# An antibody Fv against a ThiS family protein

The starting design is an antibody Fv that sits across a loop and nearby strands of its target, a ThiS family protein from Pelotomaculum. Structures and binding outcomes here all come from computational prediction, and none has been measured.

Target sequence: MGSEPASPITVKFKSYVTPSEHVEGFESGKEFPLKLRAAITLEELVQQLFSKNRNHIGFKVVNGKVVKDKVLSDGDLIEIYRLMGGG

Starting design: VH: EVQLVESGGGLVQPGGSLRLSCVASGFTFSSYFMNWVRQAPGKGLEWLSYISSSSGSTYYADSVKGRFTISRDNAKNSMYLQMNSLRAEDTAVYYCVRESSYDDDDDYTGFFDSWGQGTLVTVSS VL: DIVMTQSPLSLPVTPGEPASISCRSSQSLTAVGKNYLDWYLQKPGQSPQLLIYLGSNRFSGVPDRFSGSGSGTDFTLKISRVEAEDVGVYYCMQSLAPDTFGQGTRLEIK

Backbone model:
């Protein structure tokens, strides 16, 4: 894809749920830098990366706070936690 | 005074469609996540969907994903639920619900602080 | 989904007596120092109304005879002295993951 974003950002991404899409640099439970073409919401990012397994996500934390959604900013630390099977 | 007024409910045959509306007043509508919750006659509460305040991000319960679409028009202080491929089990009172998503410190709260009166949808032959 | 289980499902109470309703979740609702568990009351013929949020916080206008407690997976709503106007169905809800409700507890005057 050749388009260039007006304001690219880099977030710090850590997930205990494996993305259903290929994510370069991903390892379960390990933080890595993830480059984004522009600021998007956390839910948009999650739907892109977990397109087939979004329902495995329990809750999300950004910069140490539980969130439902957030417009992502450069340097945000994102943590994705799994939904425990027990229901 | 916060008010949420649902409309658009009625009788529909299985496989049919309905569009519900919720008109809000008494608060800054564009600042709130909004939700749909339903209650089948004599049964408990079931959360269906939310839509975020300004970004338009949406999420659905598995029971309605792919059949229902939540939307909002902030200029009209309105939220909608497009319901397609309706089934008998969709028979319920549908509530428009305002969410208090974050406190003054931007800490997530997520509770439902205002509910509409509900609109009845009956799916029957 | 996080499963929410209420007990009891039916609660007959004599006016003036205390009442207690339990809500248990299939996984912890405690995250980053907060308990993502709320309580709602649906009085006969009415829409639900918020009573308690984030485990123990009383919503504006809710009488102080209502209190919430608990953490992790076990939560309790208490009414210190039941009044006739407290009749209805009580629901717990979790908001940590996509929202789910308990099945409801019907409080009745006997």
């Amino acid at each position: 894809m050749g388009s260039e974003p007006a304001s690219p950002i880099t977030v710090k991404f850590k997930s205990y749920v494996t993305p259903s899409e290929h994510v370069e640099g991903f390892e379960s439970g390990k933080e890595f830098p993830l480059k984004l073409r522009a600021a998007i919401t956390l839910e948009e990012l999650v739907q892109q990366l977990f397109s087939k397994n979004r329902n495995h996500i329990g809750f999300k934390v950004v910069n140490g706070k539980v969130v439902k959604d957030k417009v992502l900013s450069d340097g945000d630390l994102i943590e994705i936690y799994r939904l425990m099977g027990g229901g | 005074e916060v008010q949420l007024v649902e409309s658009g409910g009625g009788l529909v045959q299985p496989g049919g469609s309905l569009r519900l509306s919720c008109v809000a007043s008494g608060f800054t509508f564009s600042s709130y996540f909004m939700n749909w919750v339903r209650q089948a006659p004599g049964k408990g509460l079931e959360w269906l969907s939310y839509i975020s305040s300004s970004s338009g991000s949406t999420y659905y319960a598995d029971s309605v994903k792919g059949r229902f679409t939540i939307s909002r028009d902030n200029a009209k202080n309105s939220m909608y639920l497009q319901m397609n491929s309706l089934r008998a089990e969709d028979t319920a009172v549908y509530y428009c619900v305002r969410e208090s998503s974050y406190d003054d410190d931007d800490d997530y709260t997520g509770f439902f602080d205002s509910w509409g009166q509900g609109t009845l949808v009956t799916v029957s032959s | 989904d996080i499963v929410m289980t209420q007990s009891p499902l039916s609660l007959p109470v004599t006016p003036g007596e205390p009442a207690s309703i339990s809500c248990r979740s299939s996984q912890s609702l405690t995250a980053v120092g907060k308990n993502y568990l709320d309580w709602y009351l649906q009085k006969p013929g009415q829409s639900p109304q918020l009573l308690i949020y984030l485990g123990s916080n009383r919503f504006s206008g809710v009488p102080d005879r209502f209190s919430g407690s608990g953490s992790g997976t076990d939560f309790t709503l208490k009414i210190s002295r039941v009044e006739a106007e407290d009749v209805g169905v009580y629901y717990c809800m979790q908001s940590l993951a996509p929202d789910t409700f308990g099945q409801g507890t019907r409080l009745e005057i006997k």

Numbering runs sequentially along each chain, not by an antibody scheme. Binder residues are marked VH or VL; unmarked residues are the target's.

VH CDR-H3 lies along the K65 to D69 loop, while CDR-H2 reaches T41 and E43. VL covers F59, V66, L83 and M84. Each design is compared with the reference, the best design so far, which is initially the starting one.

## Around V66, K68 and D69

VL Y36L changes a CDR-L1 tyrosine that rests against V66. The design ranks worse. Leucine still touches V66, but CDR-H3 contacts shift, and VH Y102 and VH D105 lose their hydrogen bonds to the target loop. The larger side chain may help hold the neighbouring loops in place.

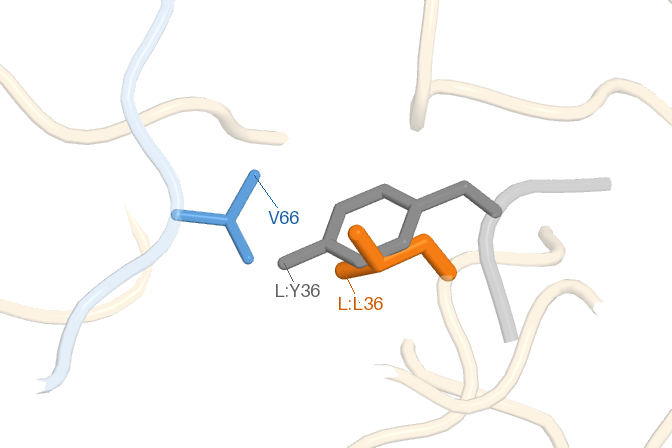
VL Y36L beside V66, with the old side chain gray, the new one orange and target residues blue. Here and below, any dashes link polar atoms that lie close in one sampled model; the discussion ignores those that don't recur across predictions.

The next design combines VH F33Y and VH Y50L, at rings that lie against K68, with VH D105N, at a residue with a backbone hydrogen bond to K65. It ranks far worse. The prediction finds no reliable placement for the Fv, so there are no new contacts to interpret, and no single mutation can be blamed.

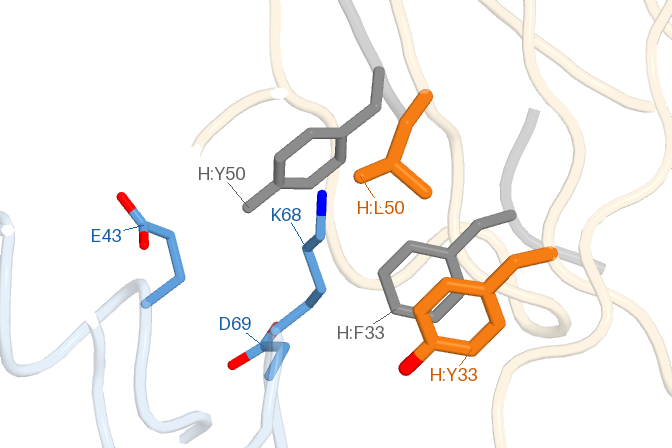
VH F33Y and VH Y50L with E43, K68 and D69.

VH Y102S replaces a CDR-H3 tyrosine that hydrogen-bonds to the backbone of K68 and D69. The modelled interaction gets weaker. Serine makes no consistent contact, VH Y108 leaves V66 and K68, and VH D107 loses its salt bridge to K65. Serine keeps a hydroxyl but is probably too short to deliver it.

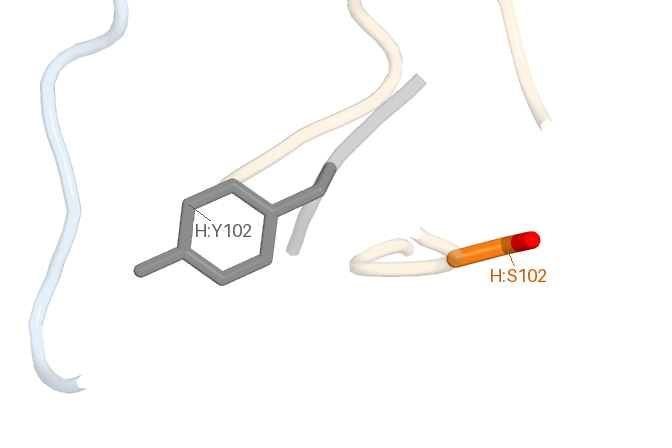
VH Y102S, with the old binder laid onto the new pose and no target residue near enough to draw.

In CDR-L1, VL V32Y puts a ring in place of a valine touching V66. This design ranks worse. Tyrosine reaches V61 as well as V66, so the contacts do not explain the decline, but evidently touching more of the target is not enough.

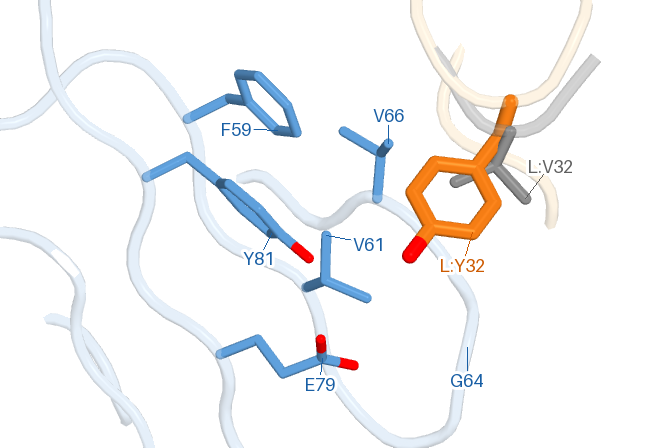
VL V32Y with F59, V61, G64, V66, E79 and Y81.

VH Y50F removes just the hydroxyl from a CDR-H2 ring lying against K68. The result is a weaker modelled interaction. Phenylalanine keeps that packing, which suggests that the hydroxyl itself is useful beside this charged loop.

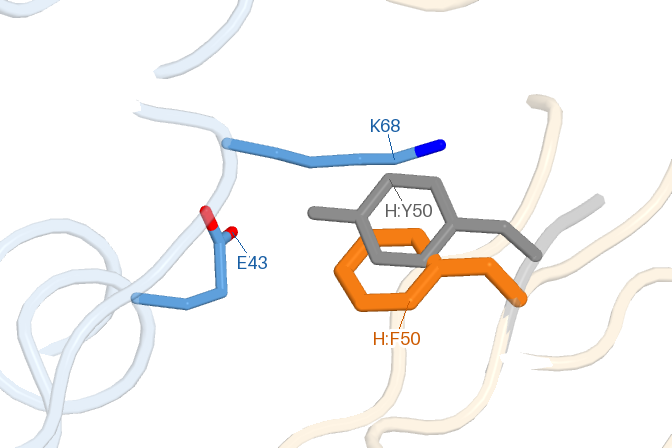
VH Y50F with E43 and K68.

VH Y102Q tries a flexible amide in place of the tyrosine bonded to the K68 and D69 backbone. It ranks worse. Glutamine only grazes V67, and VH D105 and VH D107 lose their bonds to K65. Like serine, it may lack the reach and rigidity that support this arrangement of CDR-H3.

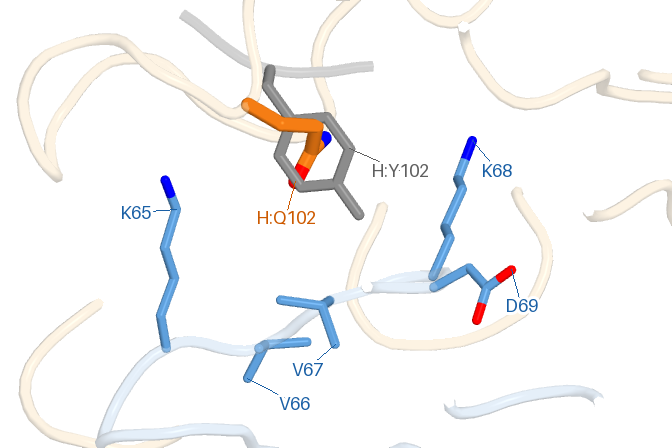
VH Y102Q with the loop from K65 to D69.

## CDR-H3 and the edge of CDR-H2

VH Y108L exchanges a CDR-H3 ring that covers V66 and K68 for an aliphatic side chain. The ranking holds about level, and the reference stays. Leucine lies against K65 and V67 instead. VH Y102 loses its hydrogen bonds, while VL V32 and VL L96 gain packing on V61 and V66, which may compensate. This position does not seem to need a ring.

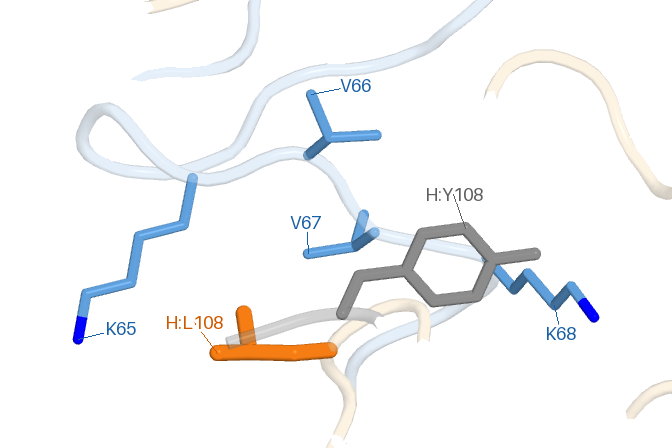
VH Y108L with K65, V66, V67 and K68.

VH S55R lengthens a CDR-H2 residue that only brushes T41 and D69. The modelled interaction gets stronger, and this design becomes the reference. Arginine forms a salt bridge with E44 and a hydrogen bond to the A39 backbone. Its length and positive charge probably let it use an acidic patch beyond serine's reach.

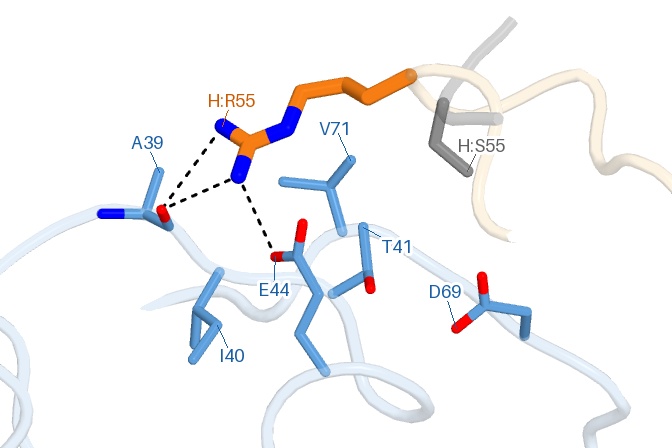
VH S55R with A39, I40, T41, E44, D69 and V71.

With that arginine in place, VH Y108E substitutes an acid for the ring on V66 and K68. The design ranks better and takes over as the reference. Glutamate lies against K65, and VH D103 and VH D106 form salt bridges to that lysine, although VH Y102 gives up its hydrogen bonds. Since leucine made little difference, the gain plausibly comes from negative charge near K65.

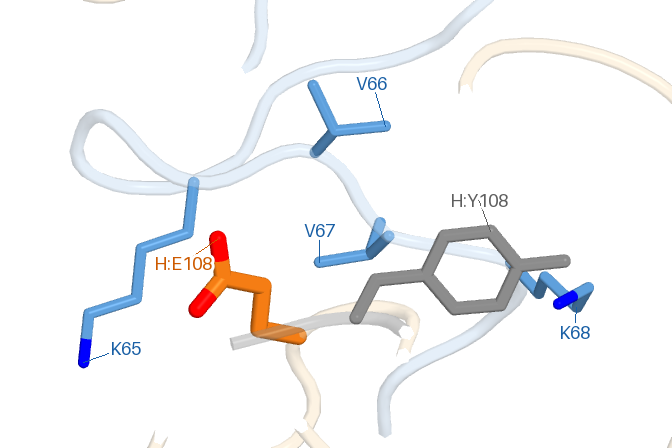
VH Y108E with K65, V66, V67 and K68.

## The K65 to K68 stretch and the target's tail

VH Y50F, VH E99D and VH T109L come together. In the reference, VH Y50 packs against K68 and VH E99 forms a salt bridge with it. VH T109, in CDR-H3, packs on V66, pairs with its backbone and hydrogen-bonds to K68. The modelled interaction gets much weaker. Phenylalanine and aspartate keep their K68 contacts, but leucine has no stable partner, and the VH D103 and VH D106 bridges to K65 vanish. Losing the threonine is a plausible cause, though it is not isolated, and VH Y50F was already unfavorable alone.

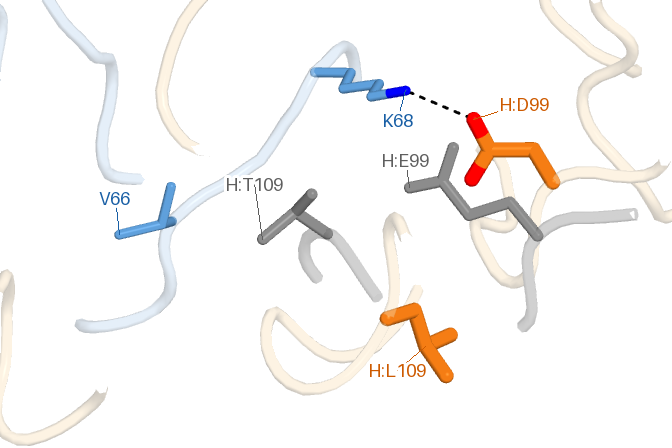
VH T109L and VH E99D with V66 and K68.

Another design combines VH F33L, VH D103E and VL Q27V. The CDR-H1 phenylalanine touches K68 and D69, and the aspartate bridges to K65. The CDR-L1 glutamine lies on L83 and M84 and hydrogen-bonds to the M84 backbone. This combination ranks better, so all three mutations enter the reference.

Leucine keeps the K68 contact, glutamate packs against K65, and valine covers L83, M84 and G85. VH D105 takes over from VH D106 in bridging to K65, and VH D107 gains a backbone pairing with K68. Valine may suit the nonpolar tail, and CDR-H3 may sit better, but the credit cannot be divided.

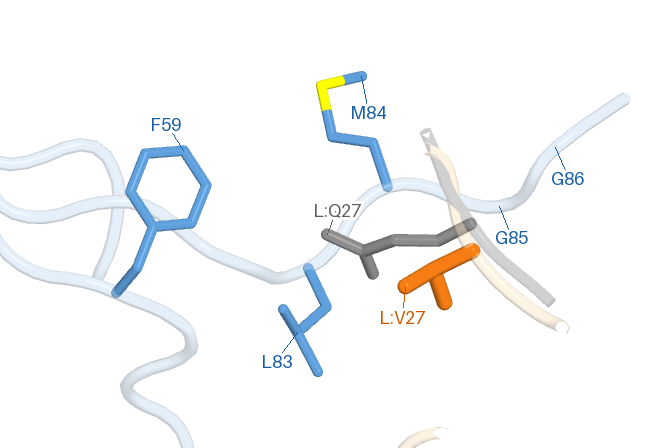
VL Q27V with F59 and the tail from L83 to G86.

VH E108K reverses the charge of the glutamate lying against K65. The modelled interaction weakens. Lysine touches K65 and V67, bringing like charges together, while VH D105 stops packing on K65 and VH T109 loses its bond to K68. Repulsion is a likely reason, consistent with glutamate faring best among the residues tried here.

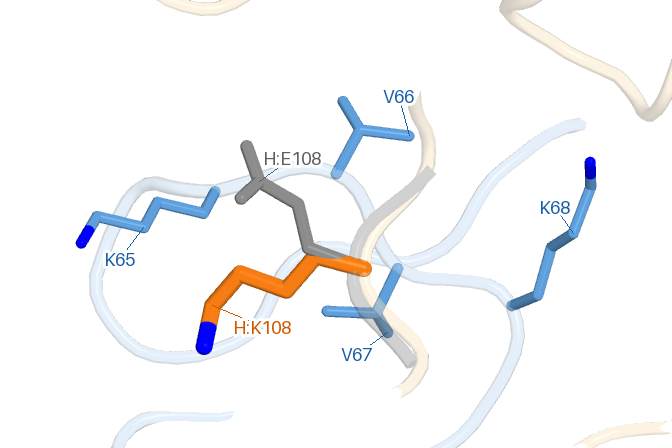
VH E108K with K65, V66, V67 and K68.

VL P98V alters a CDR-L3 proline at the fringe of K68. The ranking is essentially unchanged, and proline stays. Valine is just as peripheral, which may explain the tolerance. Elsewhere, VH S54 gains a hydrogen bond to D69, while those from VH Y50 to the K68 backbone and from VL S28 to M84 are lost.

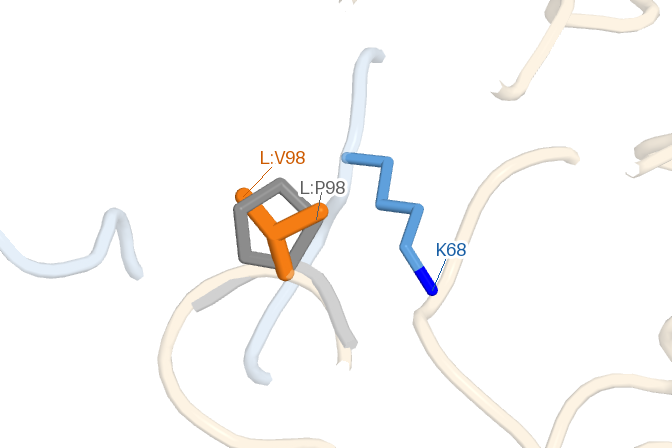
VL P98V beside K68.

VH E103W, VH T109Q and VL D99W change, respectively, a glutamate against K65, the threonine bonded to V66 and K68, and a CDR-L3 aspartate bridging to K68. The design ranks far worse. The tryptophans pack against the lysines but cannot balance their charge, and the VL salt bridge is gone. Glutamine still bonds to K68 but loses the backbone pairing with V66. Either the lost charges or the lost pairing could contribute.

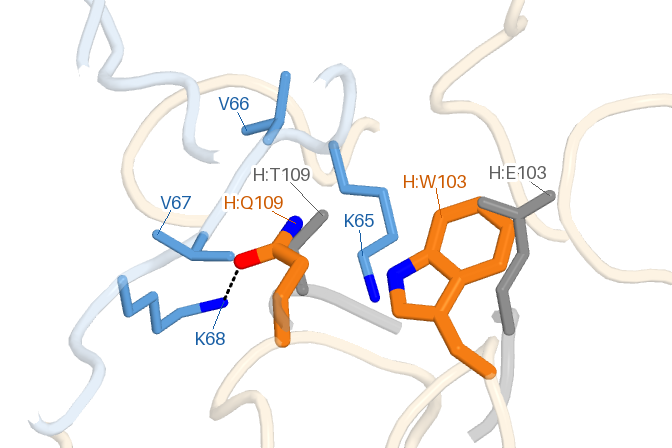
VH T109Q and VH E103W with K65, V66, V67 and K68.

## The flanks at T41, F59 and D69

VH S54H and VH R55T alter a serine just grazing V71 and the arginine, which now rests on T41. They come with VL Y36R, at the tyrosine on V66. The modelled interaction gets weaker. Histidine finds no lasting contact, threonine touches T41, D69 and K70 and hydrogen-bonds to D69, and the new arginine still meets V66. Removing positive charge near E44, or adding it beside nonpolar V66, may be costly, but these effects are not separated.

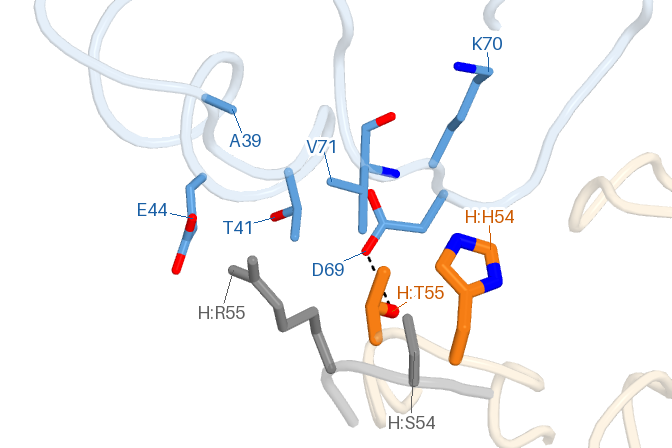
VH R55T and VH S54H with A39, T41, E44, D69, K70 and V71.

VL L96I moves the branch point of a CDR-L3 side chain touching F59 and V66. It ranks about the same, so leucine is kept. Isoleucine loses V66 but stays on F59, suggesting that either aliphatic shape can serve here.

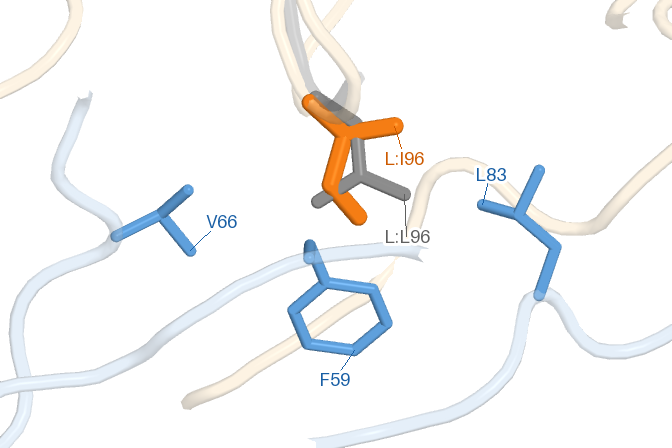
VL L96I with F59, V66 and L83.

VH S52A, VH D107T and VL L96F are made together. The CDR-H2 serine lightly contacts D69, and the leucine touches F59 and V66. The CDR-H3 aspartate pairs with the backbone of K68 and D69, despite sharing D69's charge. The modelled interaction is far weaker. Alanine and phenylalanine keep their predecessors' contacts, but threonine loses the backbone pairing and rests on K70. VL S28 and VL V32 also let go of M84 and V61. A displaced CDR-H3 or crowding by the new ring could each outweigh any relief from repulsion.

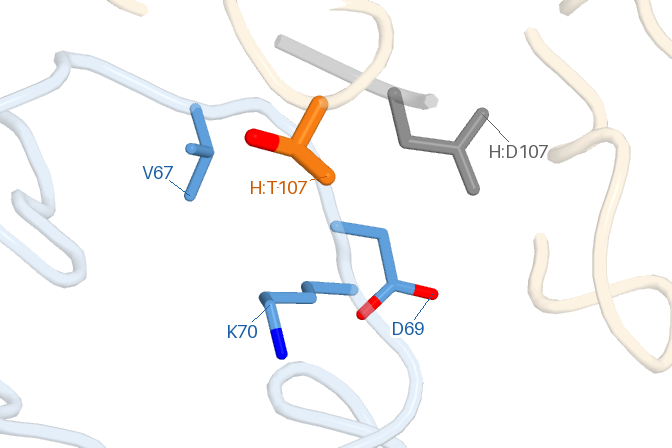
VH D107T with V67, D69 and K70.

## The whole interface

The best design overall carries VH F33L, VH S55R, VH D103E, VH Y108E and VL Q27V. It ranks far better than the start, and its interface is predicted with confidence.

Final design: VH: EVQLVESGGGLVQPGGSLRLSCVASGFTFSSYLMNWVRQAPGKGLEWLSYISSSRGSTYYADSVKGRFTISRDNAKNSMYLQMNSLRAEDTAVYYCVRESSYEDDDDETGFFDSWGQGTLVTVSS VL: DIVMTQSPLSLPVTPGEPASISCRSSVSLTAVGKNYLDWYLQKPGQSPQLLIYLGSNRFSGVPDRFSGSGSGTDFTLKISRVEAEDVGVYYCMQSLAPDTFGQGTRLEIK

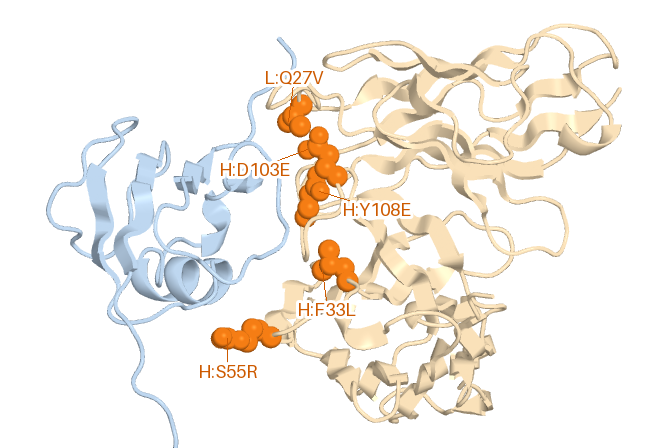
The final complex, with the target pale blue, the binder pale orange and side chains that differ from the start as orange spheres.

The predictions favor a binder that meets K65 and K68 with acids. VH E103, VH D105 and VH E108 gather around K65, while VH E99 and VL D99 bridge to K68. VH L33 and VH Y50 pack along K68, and the latter does better with its hydroxyl. VH D107 and VH T109 pair with the loop's backbone, and both look worth keeping, although they were changed only in combinations.

On one flank, the models favor a long, basic residue at VH 55, near T41 and E44, though its salt bridge does not persist in every model. On the other, they favor modest nonpolar side chains at VL 27, 32 and 96 against the tail, V61 and F59, with tyrosine at VL 36 over V66.

The predictions argue against positive charge beside K65, a bulky ring at VL 32, and smaller replacements for VH Y102, at least in the starting arrangement. They also discourage combinations that trade the lysines' acidic partners for bulk or disturb the backbone pairing along the target loop.